A protein surface rich in charged side chains poses a chemical problem for any binder: each polar group that gets covered gives up water and needs a suitable partner in return. The site considered here, on a hydrolase from Actinomycetes, mixed acidic and basic residues with a few nonpolar patches, spread over helices and the loops beside them. The binder was a nanobody, numbered sequentially along its chain rather than by an antibody convention.

Target sequence: MVRVLIHHGWTNRRQPDVWHRHLTSSLRQAGHQVIYPQFPSTDNPILAEWQELLIAELGHLKEAGEGETVMIAHSLGCVNWMQAAASGLIDEPVDRLLLVAPADPKLLGDVPGVDLDLKKTATRDAILSSATSITLVGSDGDPWIPDGIDQTFGRHLGIESVVIPGAKHLSLADGWGYWQGVIDWVLDPNADITVR

Starting nanobody sequence: QVQLQESGGGSVQAGGSLRLSCVASGSSSSMTVIDWYRQAPGKQRELVAGIFIGGTTWYGDFVKGRFTISRDNAKNTVYLQMDSLKPEDTAVYYCAALLVVGPPHPYEYWGHGTQVTVSS

Folding the sequences together gives this model.
Amino acid sequence: MVRVLIHHGWTNRRQPDVWHRHLTSSLRQAGHQVIYPQFPSTDNPILAEWQELLIAELGHLKEAGEGETVMIAHSLGCVNWMQAAASGLIDEPVDRLLLVAPADPKLLGDVPGVDLDLKKTATRDAILSSATSITLVGSDGDPWIPDGIDQTFGRHLGIESVVIPGAKHLSLADGWGYWQGVIDWVLDPNADITVR
Amino acid sequence: QVQLQESGGGSVQAGGSLRLSCVASGSSSSMTVIDWYRQAPGKQRELVAGIFIGGTTWYGDFVKGRFTISRDNAKNTVYLQMDSLKPEDTAVYYCAALLVVGPPHPYEYWGHGTQVTVSS
Repeated sequence: MVRVLIHHGWTNRRQPDVWHRHLTSSLRQAGHQVIYPQFPSTDNPILAEWQELLIAELGHLKEAGEGETVMIAHSLGCVNWMQAAASGLIDEPVDRLLLVAPADPKLLGDVPGVDLDLKKTATRDAILSSATSITLVGSDGDPWIPDGIDQTFGRHLGIESVVIPGAKHLSLADGWGYWQGVIDWVLDPNADITVR
Repeated sequence: QVQLQESGGGSVQAGGSLRLSCVASGSSSSMTVIDWYRQAPGKQRELVAGIFIGGTTWYGDFVKGRFTISRDNAKNTVYLQMDSLKPEDTAVYYCAALLVVGPPHPYEYWGHGTQVTVSS
């Protein structure tokens, strides 16, 4: 029994063919709890509004009973989680955090409220304390993180990323409508998350 | 307590090569991340290269394939091979290590630096 919160990224509308949606359906069919909210103003997000919804839904996830808690975030959703942690808004860790294709904050200038600086020790400590286990997953050639996940995030957190070759940003436009590996990984953290 | 010691700095003419070493001591665990930074007079410190314990590497944009980072985990040592050196590579080079111990809290350690001077 797993309790999962799934956080989409910028411009995402939870369309039927995106891997977040398939993951949600697969987990619910297997009897797990999934919270997969539509974040507001997805084309013109304001981070404070995204943080408010994230924290409310995290509260609902934690009220729902017993079982492992799993947070899965994609792209801007990763930044929202990390900044929420840095702002002291995450008061109890989740058991597992999966950060998929986090976007480089230097490319998020058009998103009001983004202020994430991993050079600050307090920021790194807060992110690391937000979950018992943290996994970074991404790809080579992701235009939303041109220096790569490890240079931008992993080296500051001491977490080596898992690389899925050729996956770009793991978006629907990149062909990522189905992702067997993430389904398997939620059910067994030792599963190979890179399986497509 | 971890201590980092850089060595291998010195003077070389443009186009030459140097190999820097960073030896970590004082820990029963290998360092999770070791980065090389450099700082020239009057400039901010900048990332040169880094490496995870697992072998994944990264390089600053100015490196352009001229430097190679590697590590020998048995010796708890990281190397920076610097080829095709230019006068603008003149700086103090120092290594920094990240050790993650649980609950997760990274400990940052810095070496004292080694001078690299590249003459025209």

Every structure and every reported effect on binding was a computational prediction, not an experimental measurement. In the starting model, the nanobody's CDR1 and nearby framework gathered around target R155, CDR2 lay across the stretch from D150 to E160, and CDR3 reached the helix bearing R124, D125 and L128. Mutations always refer to the nanobody. Each variant was built from, and compared with, the best design so far, called the reference.

The first variant combined T32->V in CDR1 with W58->F in CDR2 and was expected to reduce affinity. V32 rested against target G158 as the threonine had. The smaller ring of F58 still met target Q151 and R155 but no longer reached D150, while the nanobody's F52 shifted from G158 to R155. The lost coverage of D150 may have mattered, although the effects of the paired mutations could not be separated.

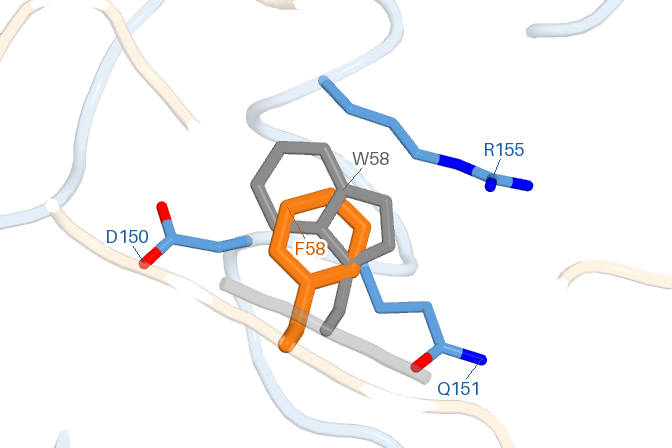
W58->F beside target D150, Q151 and R155, with the old side chain in gray, the new one in orange and target residues in blue. These views use one predicted model apiece and draw its polar contacts as dashes; a bond that most other predictions lack is treated as absent in the text.

With G55->Y in CDR2, predicted affinity was essentially unchanged. The glycine had only grazed target E160, and the tyrosine found no lasting partner. The ring seemed to be tolerated without adding to the interface, so the starting design remained the reference.

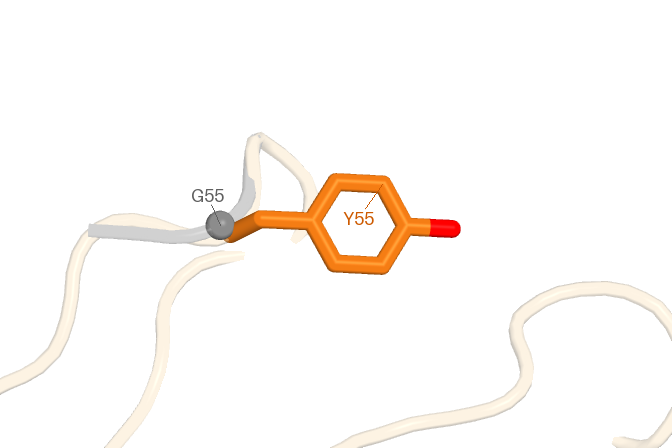
G55->Y, with no target residue near enough to be drawn.

Pairing V33->D in CDR1 with L98->R in CDR3 was strongly disfavored by the calculation, which gave no reliable binding arrangement. V33 had lain against target R155, and L98 had skirted the segment from R155 to G158. An aspartate might seem a natural neighbor for R155, but the nanobody's D35 already paired with that charge, and R98 would have brought another positive group close by. Either substitution could have been responsible.

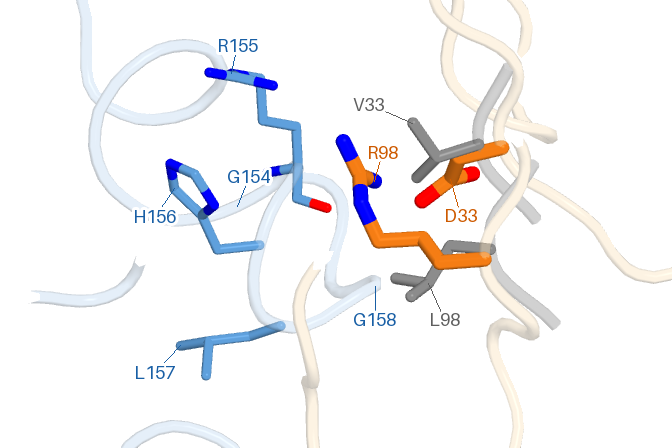
L98->R and V33->D laid onto the reference pose, near target G154, R155, H156, L157 and G158.

The CDR2 mutations F52->W and T56->V together were expected to reduce affinity sharply. F52 had covered a patch formed by target D150, G154, G158, I159 and E160, and T56 had hydrogen-bonded to E160. The variant could not be placed with confidence. Tryptophan may have been too bulky for the patch, and valine lacks threonine's hydroxyl, but neither explanation was tested alone here.

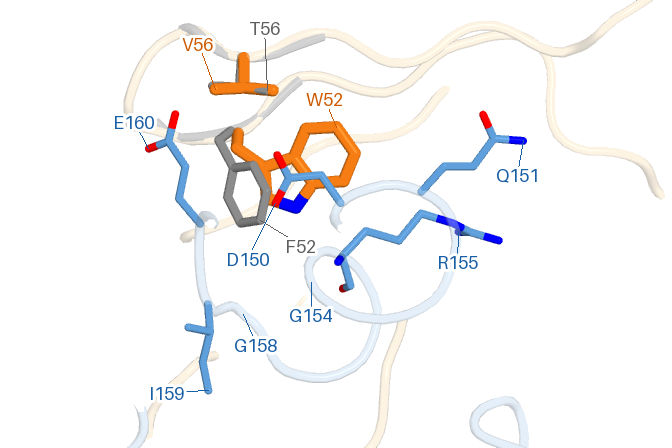
F52->W and T56->V laid onto the reference pose, near target D150, G154, G158, I159 and E160.

The calculation strongly disfavored D35->S in CDR1. The aspartate had formed a salt bridge with target R155, and with serine in its place no dependable complex emerged. Serine is shorter and uncharged, so this single mutation suggested that the charge pair helped anchor the whole interface.

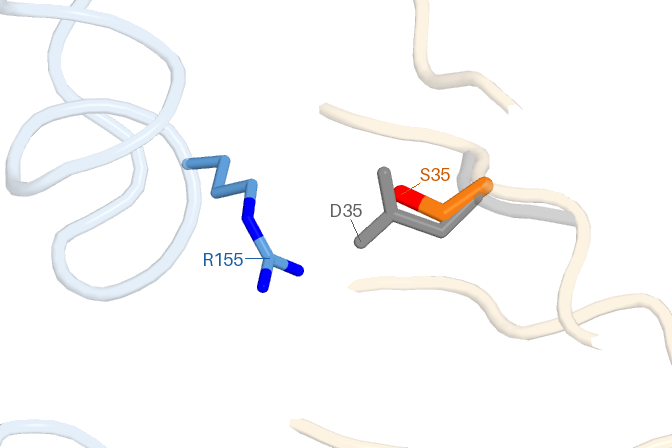
D35->S laid onto the reference pose, facing target R155.

A variant carrying T56->S and W58->Y in CDR2 was expected to enhance affinity and became the reference. S56 gave up threonine's contact with target D150, but kept the hydrogen bond to E160 and added one involving the backbone. Y58 covered D150, Q151 and R155 as tryptophan had, a reach that phenylalanine had lacked. Elsewhere, the nanobody's P104 met target S129, and F52 again moved from G158 to R155. The gain belonged to the pair, since neither mutation was examined alone.

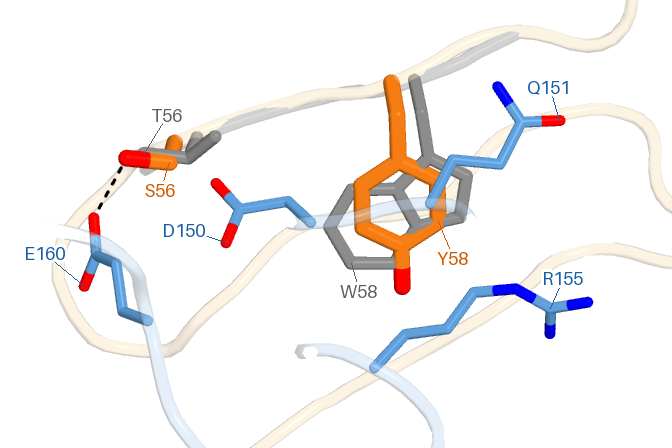
W58->Y and T56->S with target D150, Q151, R155 and E160.

S56->L was expected to reduce affinity greatly. Leucine made contact with target D150 and E160, but the hydrogen bonds that S56 had formed with E160 disappeared. Placing a hydrocarbon between carboxylates probably cost them hydration while offering no polar partner in exchange.

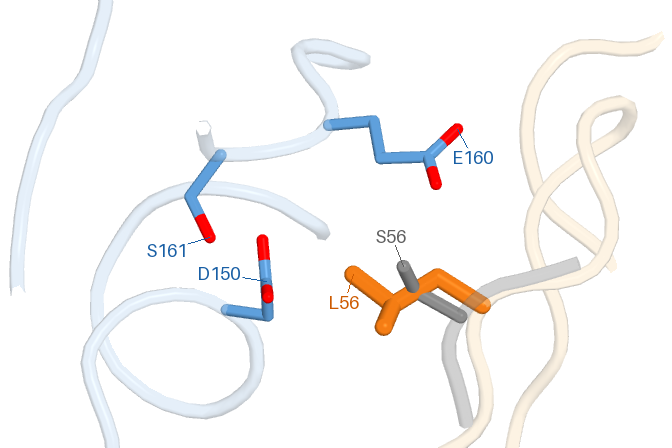
S56->L near target D150, E160 and S161.

Also in CDR2, G54->Y was heavily disfavored by the calculation and left the position of the nanobody uncertain. G54 had made only a glancing contact with target E160, so lost packing hardly explained the result. The loop may have needed the backbone freedom of glycine, or there may have been no room for a ring.

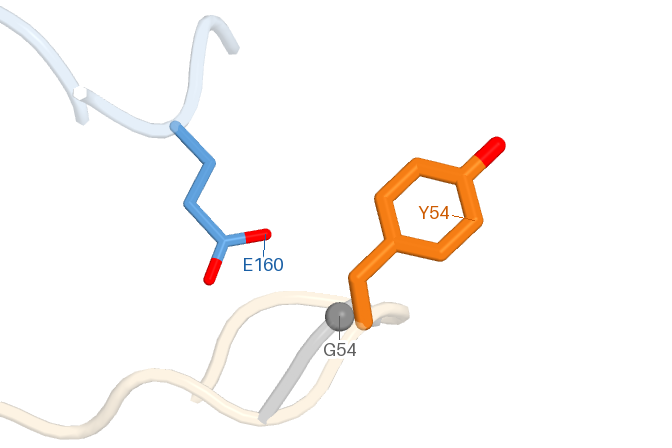
G54->Y near target E160.

The calculation favored S56->N, which was carried forward. Serine had interacted only with target E160. Asparagine retained the packing and backbone hydrogen bond there and, although it lost serine's other bond to that residue, formed hydrogen bonds with D150 and the backbone of S161. The neighboring G55 of the nanobody also gained a backbone hydrogen bond to E160. An amide reaches farther than a serine hydroxyl and has separate donor and acceptor groups, which plausibly let it bridge this polar patch.

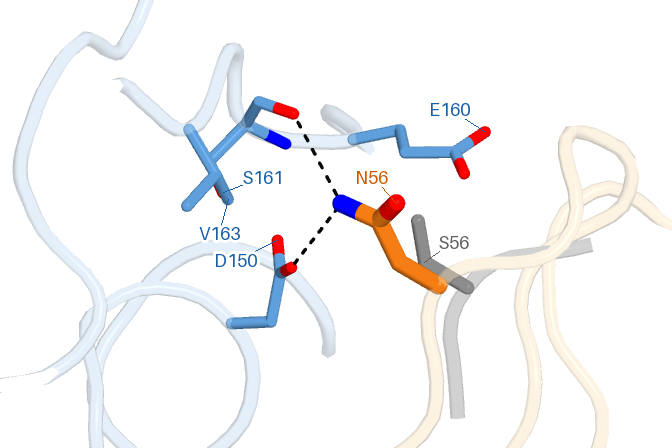
S56->N among target D150, E160, S161 and V163.

A large reduction in affinity was expected for G54->N. In the current reference, G54 made a backbone hydrogen bond to target E160, whereas the variant had no trustworthy pose. Since both an aromatic ring and a smaller amide had fared badly, position 54 appeared to depend on the compactness or flexibility of glycine.

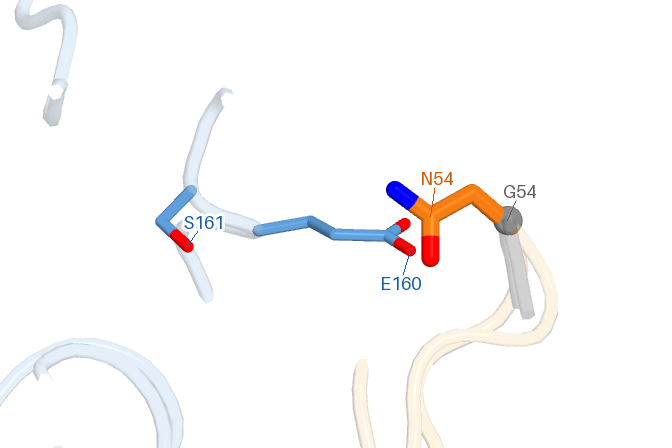
G54->N laid onto the reference pose, near target E160 and S161.

F52->Y added only a hydroxyl group, yet it was strongly disfavored by the calculation. The phenylalanine had fitted against target D150, G154, R155, I159 and E160, and the tyrosine variant did not settle into a credible complex. Because glycine has no side chain, G154 presumably allowed the ring to lie close to the helix, in a space where an extra oxygen could have clashed or been buried without a partner.

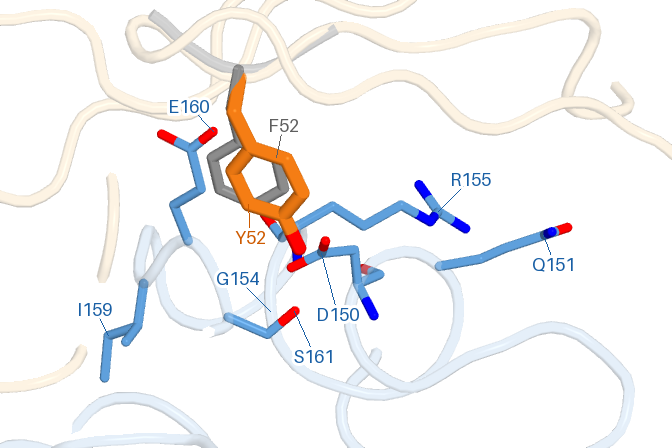
F52->Y laid onto the reference pose, near target D150, G154, R155, I159 and E160.

In CDR1, T32->N was expected to enhance affinity, and this variant became the reference. Threonine had rested on target G158, which asparagine only brushed, and a backbone hydrogen bond between the nanobody's Y59 and target Q151 was lost. These contacts did not explain the improvement.

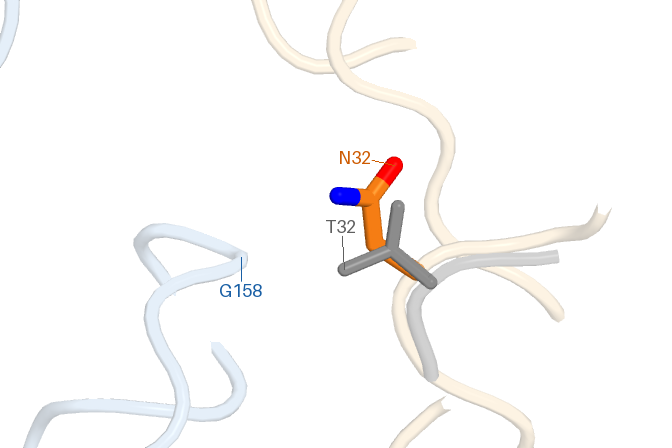
T32->N beside target G158.

The CDR3 mutation P106->V was favored by the calculation and retained. Proline had leaned on target L128. Valine instead lay against R124 and made a backbone hydrogen bond to D125, while the nanobody's V100 came into contact with L128 and Y59 regained its bond to Q151. Proline has no backbone NH, so replacing it probably supplied a donor for D125 while letting the loop resettle over the helix.

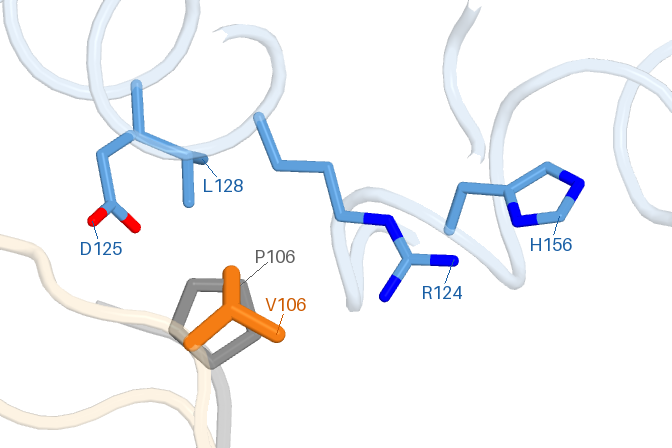
P106->V with target R124, D125, L128 and H156.

F52->Q was expected to reduce affinity. The nanobody adopted a different pose, in which glutamine lay against target G141 and hydrogen-bonded to the backbones of D142 and I145, away from the patch around G154. A flexible polar chain apparently could not hold the position that the flat ring had occupied, and the new bonds did not make up for it.

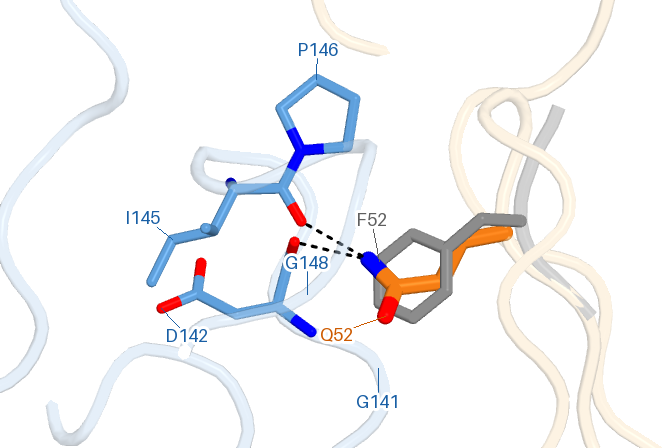
F52->Q with the reference nanobody laid onto the new pose, near target G141, D142, I145 and P146.

The combination of N56->T in CDR2 and P104->R in CDR3 was disfavored by the calculation. T56 hydrogen-bonded to target E160 but lacked asparagine's links to D150 and S161, and the nanobody's G54 and G55 lost their backbone bonds to E160. R104 touched target S129 in place of L128 and formed no salt bridge, while V100 also left L128. Both loops had thus given up contacts, and the cost could not be assigned to either mutation.

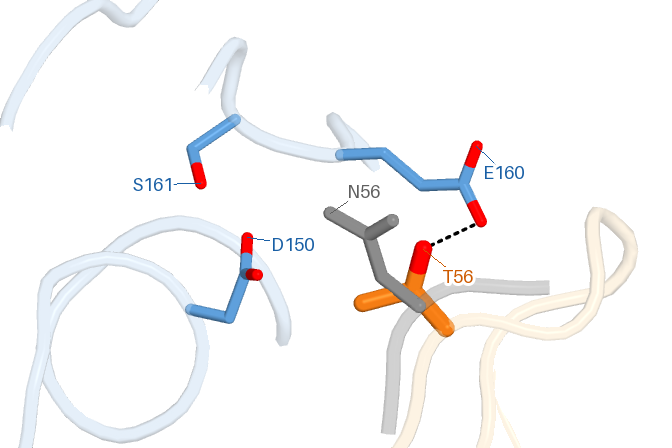
N56->T near target D150, E160 and S161.

For F52->T, the calculation pointed to a steep reduction in affinity. The pose changed, and threonine met target P146, hydrogen-bonding to its backbone. This small, branched side chain probably offered too little surface to cover the patch around G154.

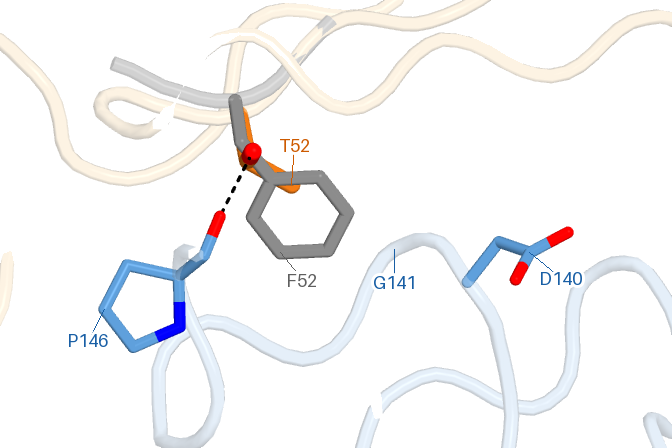
F52->T with the reference nanobody laid onto the new pose, near target D140, G141 and P146.

F52->L was disfavored by the calculation. Leucine preserved nonpolar character, but the nanobody again docked differently, with L52 against target G141 and P146 instead of the patch around G154. Hydrophobicity alone thus seemed insufficient, and the size and flatness of the phenyl ring appeared to matter as well.

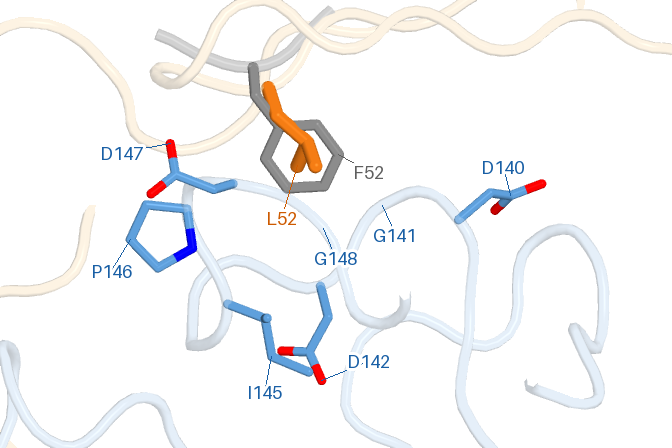
F52->L with the reference nanobody laid onto the new pose, near target G141, D142, I145 and P146.

D35->K was expected to reduce affinity severely. The salt bridge to target R155 vanished, the nanobody took up another pose, and lysine made no persistent contact with the target. In the original pose, it would have set a positive charge against the arginine. Together with the serine variant, this supported a need for negative charge at position 35.

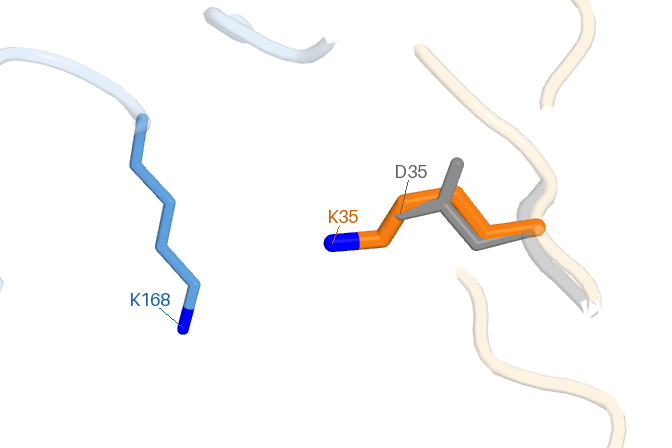
D35->K with the reference nanobody laid onto the new pose, near target K168.

The best design overall was therefore the reference established by P106->V. Relative to the start it carried T32->N, T56->N (by way of serine), W58->Y and P106->V. It was strongly favored over the starting nanobody by the calculation, and its interface was modelled with confidence.

Final nanobody sequence: QVQLQESGGGSVQAGGSLRLSCVASGSSSSMNVIDWYRQAPGKQRELVAGIFIGGNTYYGDFVKGRFTISRDNAKNTVYLQMDSLKPEDTAVYYCAALLVVGPPHVYEYWGHGTQVTVSS

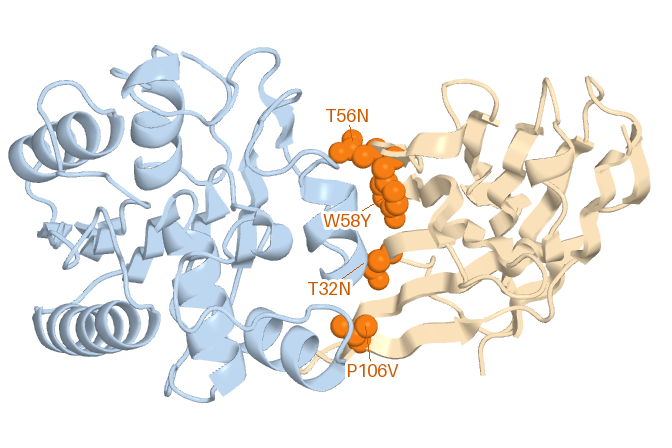
The whole final complex, with the target in pale blue, the nanobody in pale orange and side chains that differ from the start as orange spheres.

The predictions favored a binder organized around target R155 and the patch beside G154. The arginine called for a carboxylate at nanobody position 35, supported by a hydrogen bond from Y37 and packing from V33, L47 and Y58. The patch called for phenylalanine at position 52, where every replacement tried was disfavored. Toward target D150, E160 and S161, the preferred CDR2 had glycine at 54 and a compact hydrogen-bonding side chain at 56, with asparagine the best of those examined. Tyrosine at 58 preserved coverage of D150 and Q151, although it was only tested alongside another mutation.

On the other helix, the favored CDR3 covered target L128 with nonpolar V100 and P104, hydrogen-bonded to D125 through H105 and the backbone of V106, and paired E108 with R124. Asparagine was preferred at position 32 for reasons the contacts left unclear, and a ring at 55 added nothing. The calculations argued against removing or reversing the charge at 35, altering the ring at 52, adding a side chain at 54, or placing a purely nonpolar residue at 56 against the target's acidic groups.